# Shaping a minibinder against a PIN domain protein

The starting design is a 64-residue minibinder with three helices, set against a PIN domain-containing protein from Gammaproteobacteria. Its first helix lies across a largely hydrophobic surface, while its third makes more polar contacts alongside.

Target sequence: MVLIDTHIAVFLHGRQIRKLSSEVKVMLDNNDIVLPEMARFELQYLNEIGRIAETPANIIQFLYTEIGLTVSKTPMSRLVDEGILLPWTRDPFDRLICADAQVQNIPLITHDQKILDNLPQACR

Starting binder: RSLKRLFERQAAMLREARAESGGREPSIELVARLLRRWFGRDASPAYIERLIRNHEENEAEAAN

The predicted pose of the binder on its target:
């Protein structure tokens, strides 16, 4: 299993192939692809502020149909318990997304440099 | 399902759109019809415009 962050989901939905390394493309084709619940919530936020035209439901349904994307089942209480231990970010979206990768101990694909520098599970 | 298959199907659809447009940039309306036929989905004009743009950039990079 691999987790993707919010921006990776947007890249996949928008066919932004150049944003994905060869290694990430191979990883995505060889693993079950999972979206954190907090990343699903961030997609709604991005839609509301006009950064993306698409809703979370549309993005997730499309990626489920085409590449088998599912949403993480990690309970919110576990995410909060782990997120409390990640003070190096104050962004609540990033913090709970990273918490999901730590709770499950699986890779998180992200382009965020602060996450890459601080989370052992992060890769680009 | 796979990311490779998705990207290949999208490329095939966009090449068909360009062929139906006589080699010119396809209209948003044509691509909207093909998205419904190939993928069974509706999309906003803004998304479709971005999809066309991203395809042109991907094709230009592959040609170099």
């Amino acid at each position: 299993m691999v987790l993707i962050d919010t921006h990776i989901a947007v890249f996949l939905h928008g066919r932004q192939i150049r944003k994905l390394s060869s290694e990430v493309k191979v990883m995505l084709d060889n693993n079950d692809i999972v979206l954190p619940e907090m990343a699903r919530f961030e997609l709604q936020y991005l839609n509301e502020i006009g950064r993306i035209a698409e809703t979370p439901a549309n993005i997730i349904q499309f990626l489920y149909t085409e590449i088998g994307l599912t949403v993480s089942k990690t309970p919110m209480s576990r995410l909060v318990d782990e997120g409390i231990l990640l003070p190096w970010t104050r962004d609540p979206f990033d913090r709970l997304i990273c918490a999901d990768a730590q709770v499950q101990n699986i890779p998180l694909i992200t382009h965020d440099q602060k996450i890459l520098d601080n989370l052992p599970q992060a890769c680009r | 399902r796979s990311l490779k298959r998705l990207f290949e199907r999208q490329a095939a659809m966009l090449r068909e759109a360009r062929a139906e447009s006589g080699g010119r940039e396809p209209s948003i309306e044509l691509v909207a019809r093909l998205l419904r036929r190939w993928f069974g989905r509706d999309a906003s004009p803004a998304y479709i415009e971005r999809l066309i743009r991203n395809h042109e950039e991907n094709e230009a990079e592959a040609a170099n």

In helix 1, binder L3, L6 and F7 cover target L12, I17, L20, L28, F62 and I67. Three salt bridges flank them, joining binder R9, R50 and E61 to target E66, E54 and R18, respectively.

All structures and binding effects here are model predictions, so experiments might show something different. Each round changes the incumbent, the best design so far, and is compared with it. Changes always refer to binder residues.

## Helices 1 and 3

Round 1. Binder L51, in helix 3, packs against target R15. What consequence is L51V predicted to have for binding?

Result: Predicted binding becomes stronger, and L51V joins the incumbent. The shorter valine only grazes target G14 and R15, while binder N54 now rests on target Q16 and binder H55 hydrogen-bonds to target R15. The smaller side chain may let helix 3 settle differently in this design.

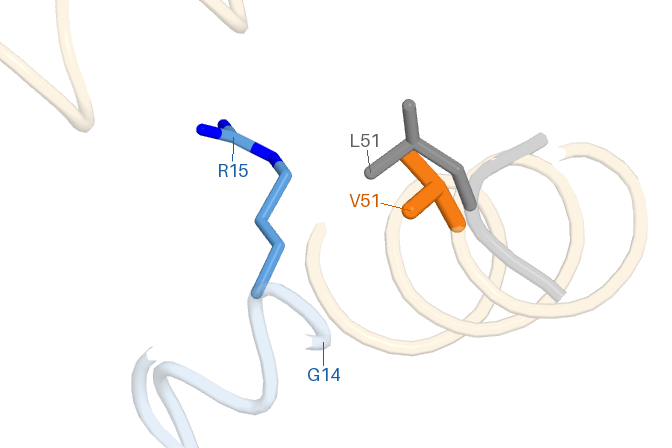
L51V beside target G14 and R15, with the old side chain in gray, the new one in orange and target residues in blue. Dashes in these pictures mark polar contacts in a single prediction; the discussion ignores those that don't recur across predictions.

Round 2. Binder K4, in helix 1, hydrogen-bonds through its backbone to target D29. Any predicted binding penalty from K4F?

Result: Yes, a large predicted penalty, with no reliable placement of the binder. A backbone bond does not require lysine, so that contact alone cannot explain the loss. A positive side chain may simply suit the acidic neighborhood better than an aromatic ring.

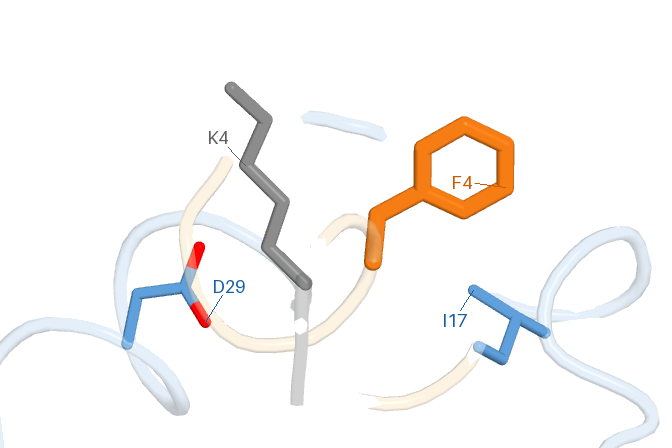
K4F with target I17 and D29.

Round 3. Binder L3 nestles among target L12, K25, L28 and I67. Binder F7 covers target I17 and L20, and its backbone bonds to target R15. What would you expect from L3V and F7M together?

Result: Expect much weaker binding; no convincing bound arrangement emerges. Shortening the leucine and removing the ring probably leaves the hydrophobic surface underfilled, though neither change can be blamed individually.

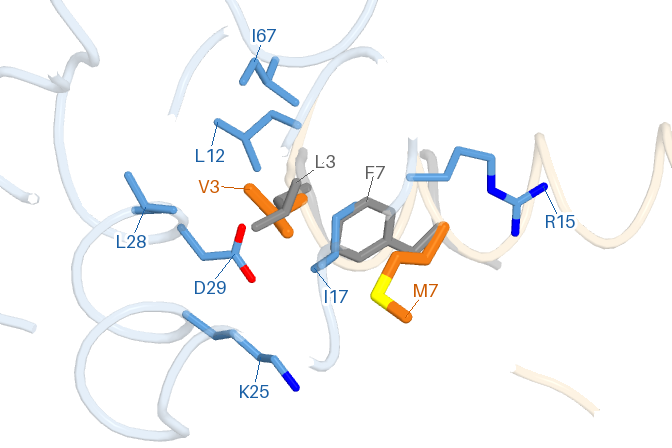
L3V and F7M with target L12, R15, I17, K25, L28, D29 and I67.

Round 4. Binder Y47, in helix 3, packs on target H13 and E54 and hydrogen-bonds to the backbone of H13. Should Y47F be considered a gain-of-binding variant?

Result: No, it is predicted to lose binding. Phenylalanine keeps the packing and adds target G14, but has no hydroxyl to make the hydrogen bond. That bond appears to be worth more than the extra packing.

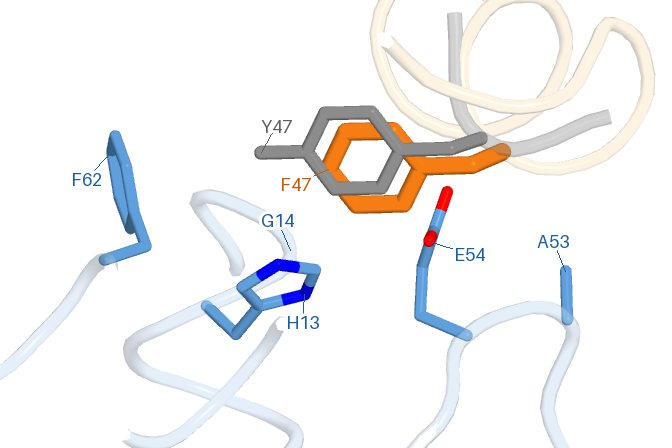
Y47F with target H13, G14, A53, E54 and F62.

## Around target R15 and F62

Round 5. Binder F7 covers target I17 and L20, and binder Q10 packs against and hydrogen-bonds to target R15. Binder I28, in helix 2, has no lasting target contact. The binder's loop residue R41 rests on target F62 and bonds to target T65 and the Q61 backbone. Weaker or stronger: the binder with F7W, Q10L, I28V and R41Q?

Result: Much weaker, by prediction. Binder W7 packs only on target I17, binder L10 cannot keep the hydrogen bond, and binder Q41 bonds to target R15 instead of its old partners. Binder L3 also leaves target L12 and I67, suggesting that helix 1 shifts. No single change can be held responsible.

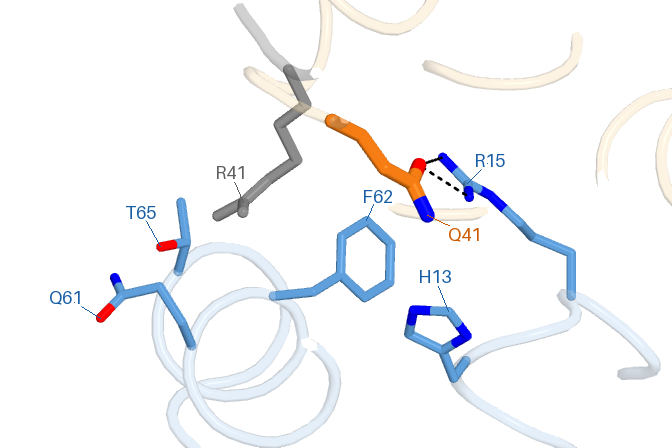
R41Q with target H13, R15, Q61, F62 and T65.

Round 6. Binder R41 contacts target Q61, F62 and T65, while binder R50, in helix 3, forms a salt bridge with target E54. Can a variant with R41Y and R50Y out-bind the incumbent?

Result: No, its predicted binding falls far short. Binder Y41 bonds to target H13 and E54 and packs on target N58 and F62, while binder Y50 turns to target G14 and Q16. The salt bridge and several backbone hydrogen bonds near the binder's N-terminus disappear. Together, the rings may pull the binder out of position.

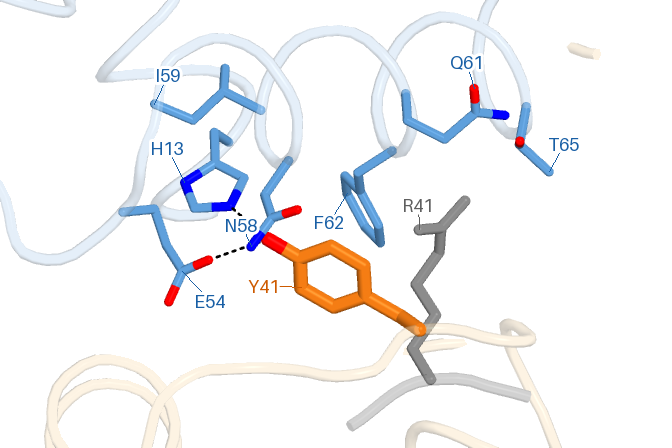
R41Y with target H13, E54, N58, Q61, F62 and T65.

Round 7. Binder L14, in helix 1, only brushes target R15. What does L14Q do to predicted binding?

Result: Predicted binding becomes much weaker, and the binder finds no dependable position. So slight a contact does not explain this. The leucine may help hold the binder's own helices together.

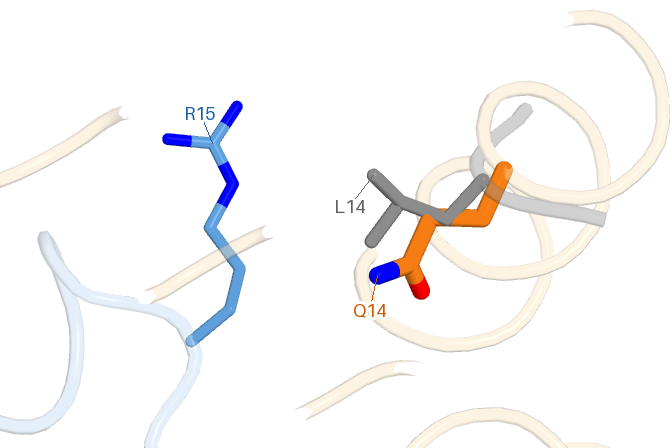
L14Q beside target R15.

## The hydrophobic surface and its rim

Round 8. Binder L6, in helix 1, packs against target F62, E66 and I67. Does L6F carry a predicted binding penalty?

Result: None; it brings a predicted bonus, and L6F is carried forward. Phenylalanine meets the same residues, probably filling the space more fully with its broad ring. Helix 3 also gains contacts with target R15 and R18, although binder R50 loses its salt bridge.

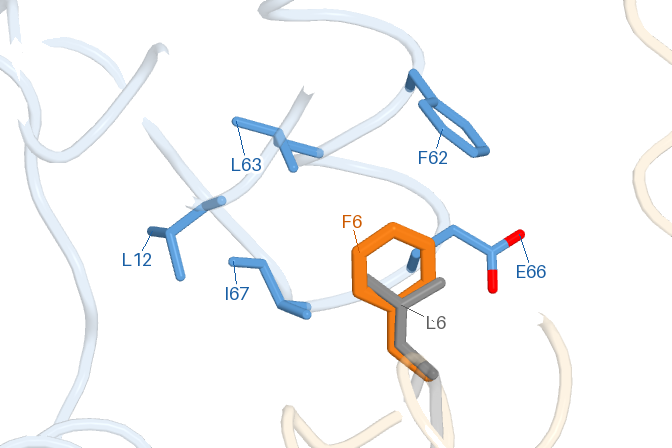
L6F with target L12, F62, L63, E66 and I67.

Round 9. Binder F7 lies on target I17 and L20, and the binder's loop residue A43 grazes target E54. What would you expect if F7W and A43P were applied?

Result: Expect much weaker binding. Tryptophan adds packing on target L12 and R15 and a hydrogen bond to the L12 backbone, while proline still only grazes target E54. However, binder L3 leaves target K25, and binder Q10 loses its bond to target R15. The pair may gain local contacts at the expense of overall fit.

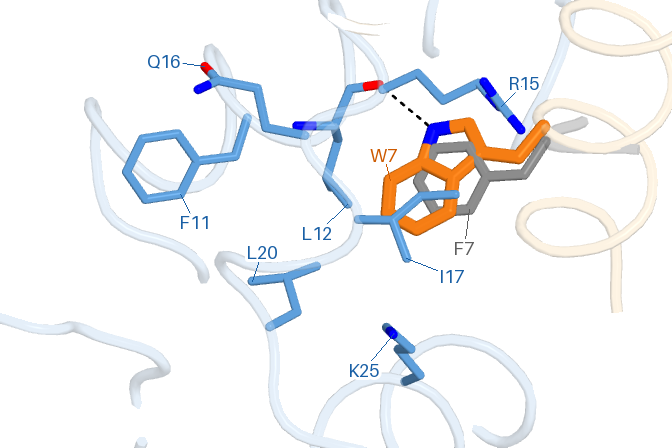
F7W with target F11, L12, R15, I17, L20 and K25.

Round 10. Binder F7 packs on target I17 and L20, with a backbone bond to target R15. Does F7W alone count as a gain-of-binding variant?

Result: No, the predicted loss is large, even without the proline. Tryptophan again reaches target L12, but binder L3, Q10 and H55 each give up a contact. The bigger ring may be hard to accommodate among these particular neighbors.

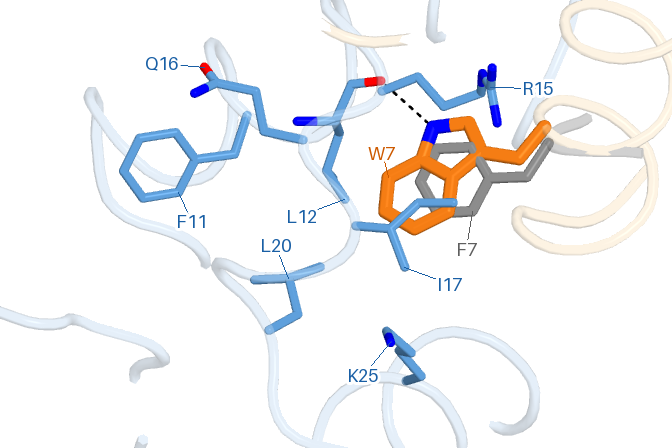
F7W with target L12, R15, Q16, I17, L20 and K25.

Round 11. Binder A11, in helix 1, lightly touches target R15. Weaker or stronger with A11G?

Result: Neither; predicted binding is about the same, and the incumbent stays. Glycine keeps the faint contact, and small gains and losses elsewhere seem to cancel. The alanine's methyl group apparently adds little here.

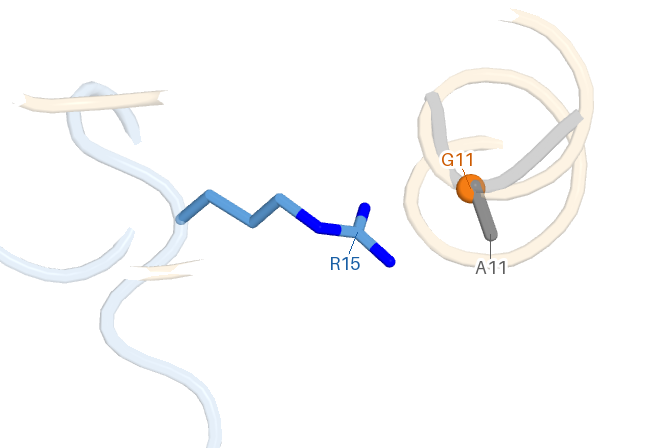
A11G beside target R15.

Round 12. Binder F6 packs on target F62, E66 and I67, and the binder's loop residue S44 bonds through its backbone to target E54. Can the variant with F6M and S44A out-bind the incumbent?

Result: No, it is predicted to fall well short. Methionine also reaches target L63 and alanine keeps the backbone bond, but binder L3, K4 and Q10 lose contacts. A flexible chain may brace helix 1 less well than a ring, though the serine's loss could also matter.

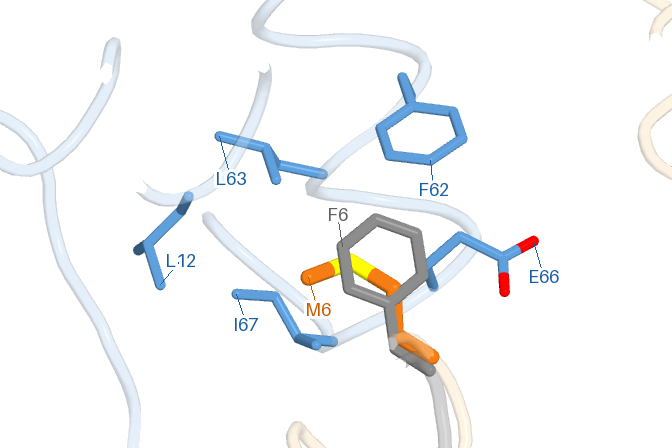
F6M with target L12, F62, L63, E66 and I67.

Round 13. Binder A43 sits in the loop, just touching target E54. What consequence is A43D predicted to have?

Result: Predicted binding becomes far weaker, with no trustworthy model of the complex. Aspartate puts a negative charge beside the target's glutamate, so repulsion is a plausible cause.

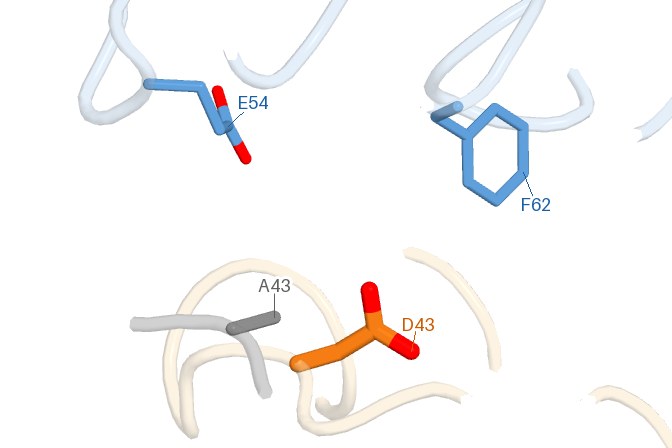
A43D with target E54 and F62.

## The neighbors of target R15

Round 14. Binder F7 covers target I17 and L20, binder A11 brushes target R15, and binder V51 packs on target G14. The binder's loop residue E25 makes no steady target contact. Any predicted binding penalty from F7W, A11G, E25T and V51L together?

Result: None; the prediction is a bonus, and all four enter the incumbent, restoring the original L51. Binder W7 packs on target L12, R15, I17 and L20 and bonds to the L12 backbone. Binder G11 and L51 barely meet the target, and binder T25 stays clear of it. The gain comes even though the binder's own R15 approaches the like-charged target R15.

These contacts closely resemble round 9, so they do not explain the different outcome. Glycine might make room for tryptophan one helical turn away, but no variant isolates that pairing.

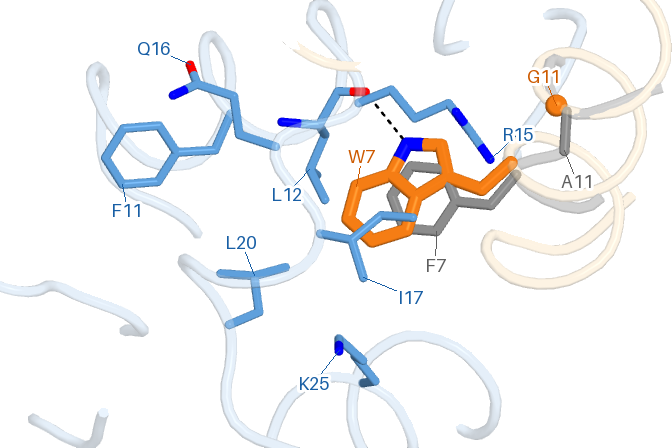
F7W and A11G with target F11, L12, R15, I17, L20 and K25.

Round 15. Binder Q10 now packs on target R15 without a hydrogen bond, and binder R41 rests on target Q61 and F62. What would you expect from Q10L with R41Q?

Result: Expect stronger binding; both changes are kept. Binder L10 packs on target R15, binder Q41 stays against target F62, and binder L51 settles onto target G14. Both changes also feature in round 5, but there the hydrogen bonds at these positions are still present to be lost, which may partly account for the difference.

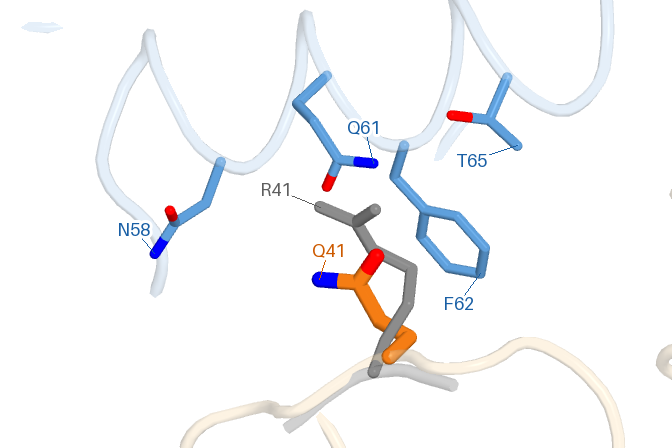
R41Q with target N58, Q61, F62 and T65.

Round 16. Binder L10 lies against target R15. Should L10Q be considered a gain-of-binding variant?

Result: No, it loses predicted binding, and leucine stays. Glutamine packs on the same arginine without bonding to it. This isolates position 10: in this setting, a nonpolar side chain seems the better partner for the arginine's hydrocarbon stem.

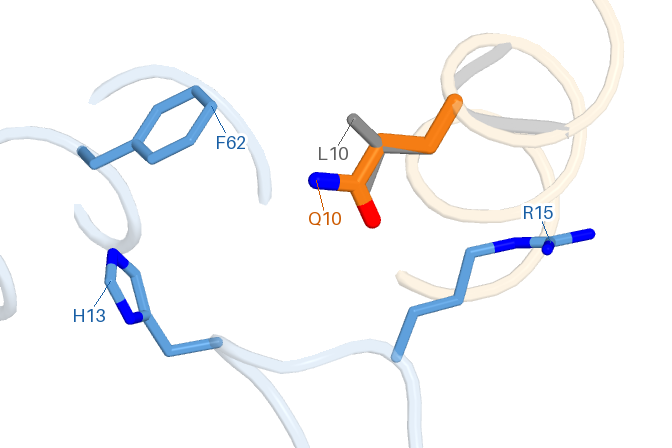
L10Q with target H13, R15 and F62.

## The whole interface

The best design comes from round 15 and carries L6F, F7W, Q10L, A11G, E25T and R41Q. It is predicted to bind far better than the starting design, with a confidently modelled interface.

Final binder: RSLKRFWERLGAMLREARAESGGRTPSIELVARLLRRWFGQDASPAYIERLIRNHEENEAEAAN

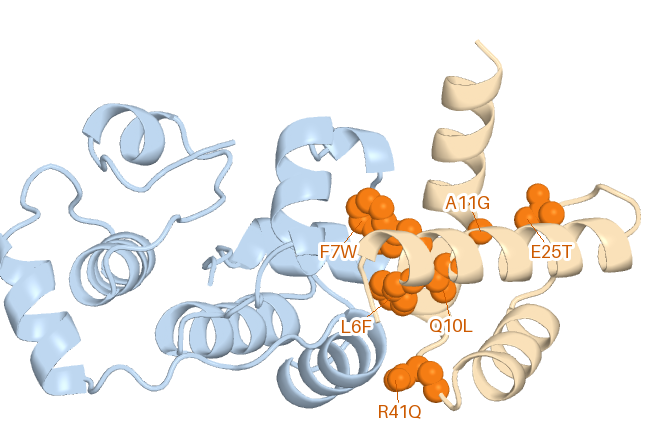
The final complex, with the target in pale blue, the binder in pale orange and side chains that differ from the start as orange spheres.

The predictions favor a hydrophobic face on binder helix 1: leucine at 3 against target L12 and L28, phenylalanine at 6 against target F62, L63 and I67, and an aromatic ring at 7 over target I17 and L20. Tryptophan at 7 is favored only in combination, as with the changes of round 14. Leucine at 10 then suits target R15.

Around that core, they favor binder Y47 with its hydroxyl bonded to the target H13 backbone. The best design also keeps salt bridges from binder R9 and E61 to target E66 and R18, and hydrogen bonds from binder N54, H55 and N58 to target G14 and R15, though none of these positions is tested directly.

They disfavor phenylalanine at binder position 4, glutamine at 14, aspartate at 43 beside target E54, and the paired tyrosines at 41 and 50. Extra contacts at one position are not enough: the favored side chains are those that also suit their neighbors in the binder.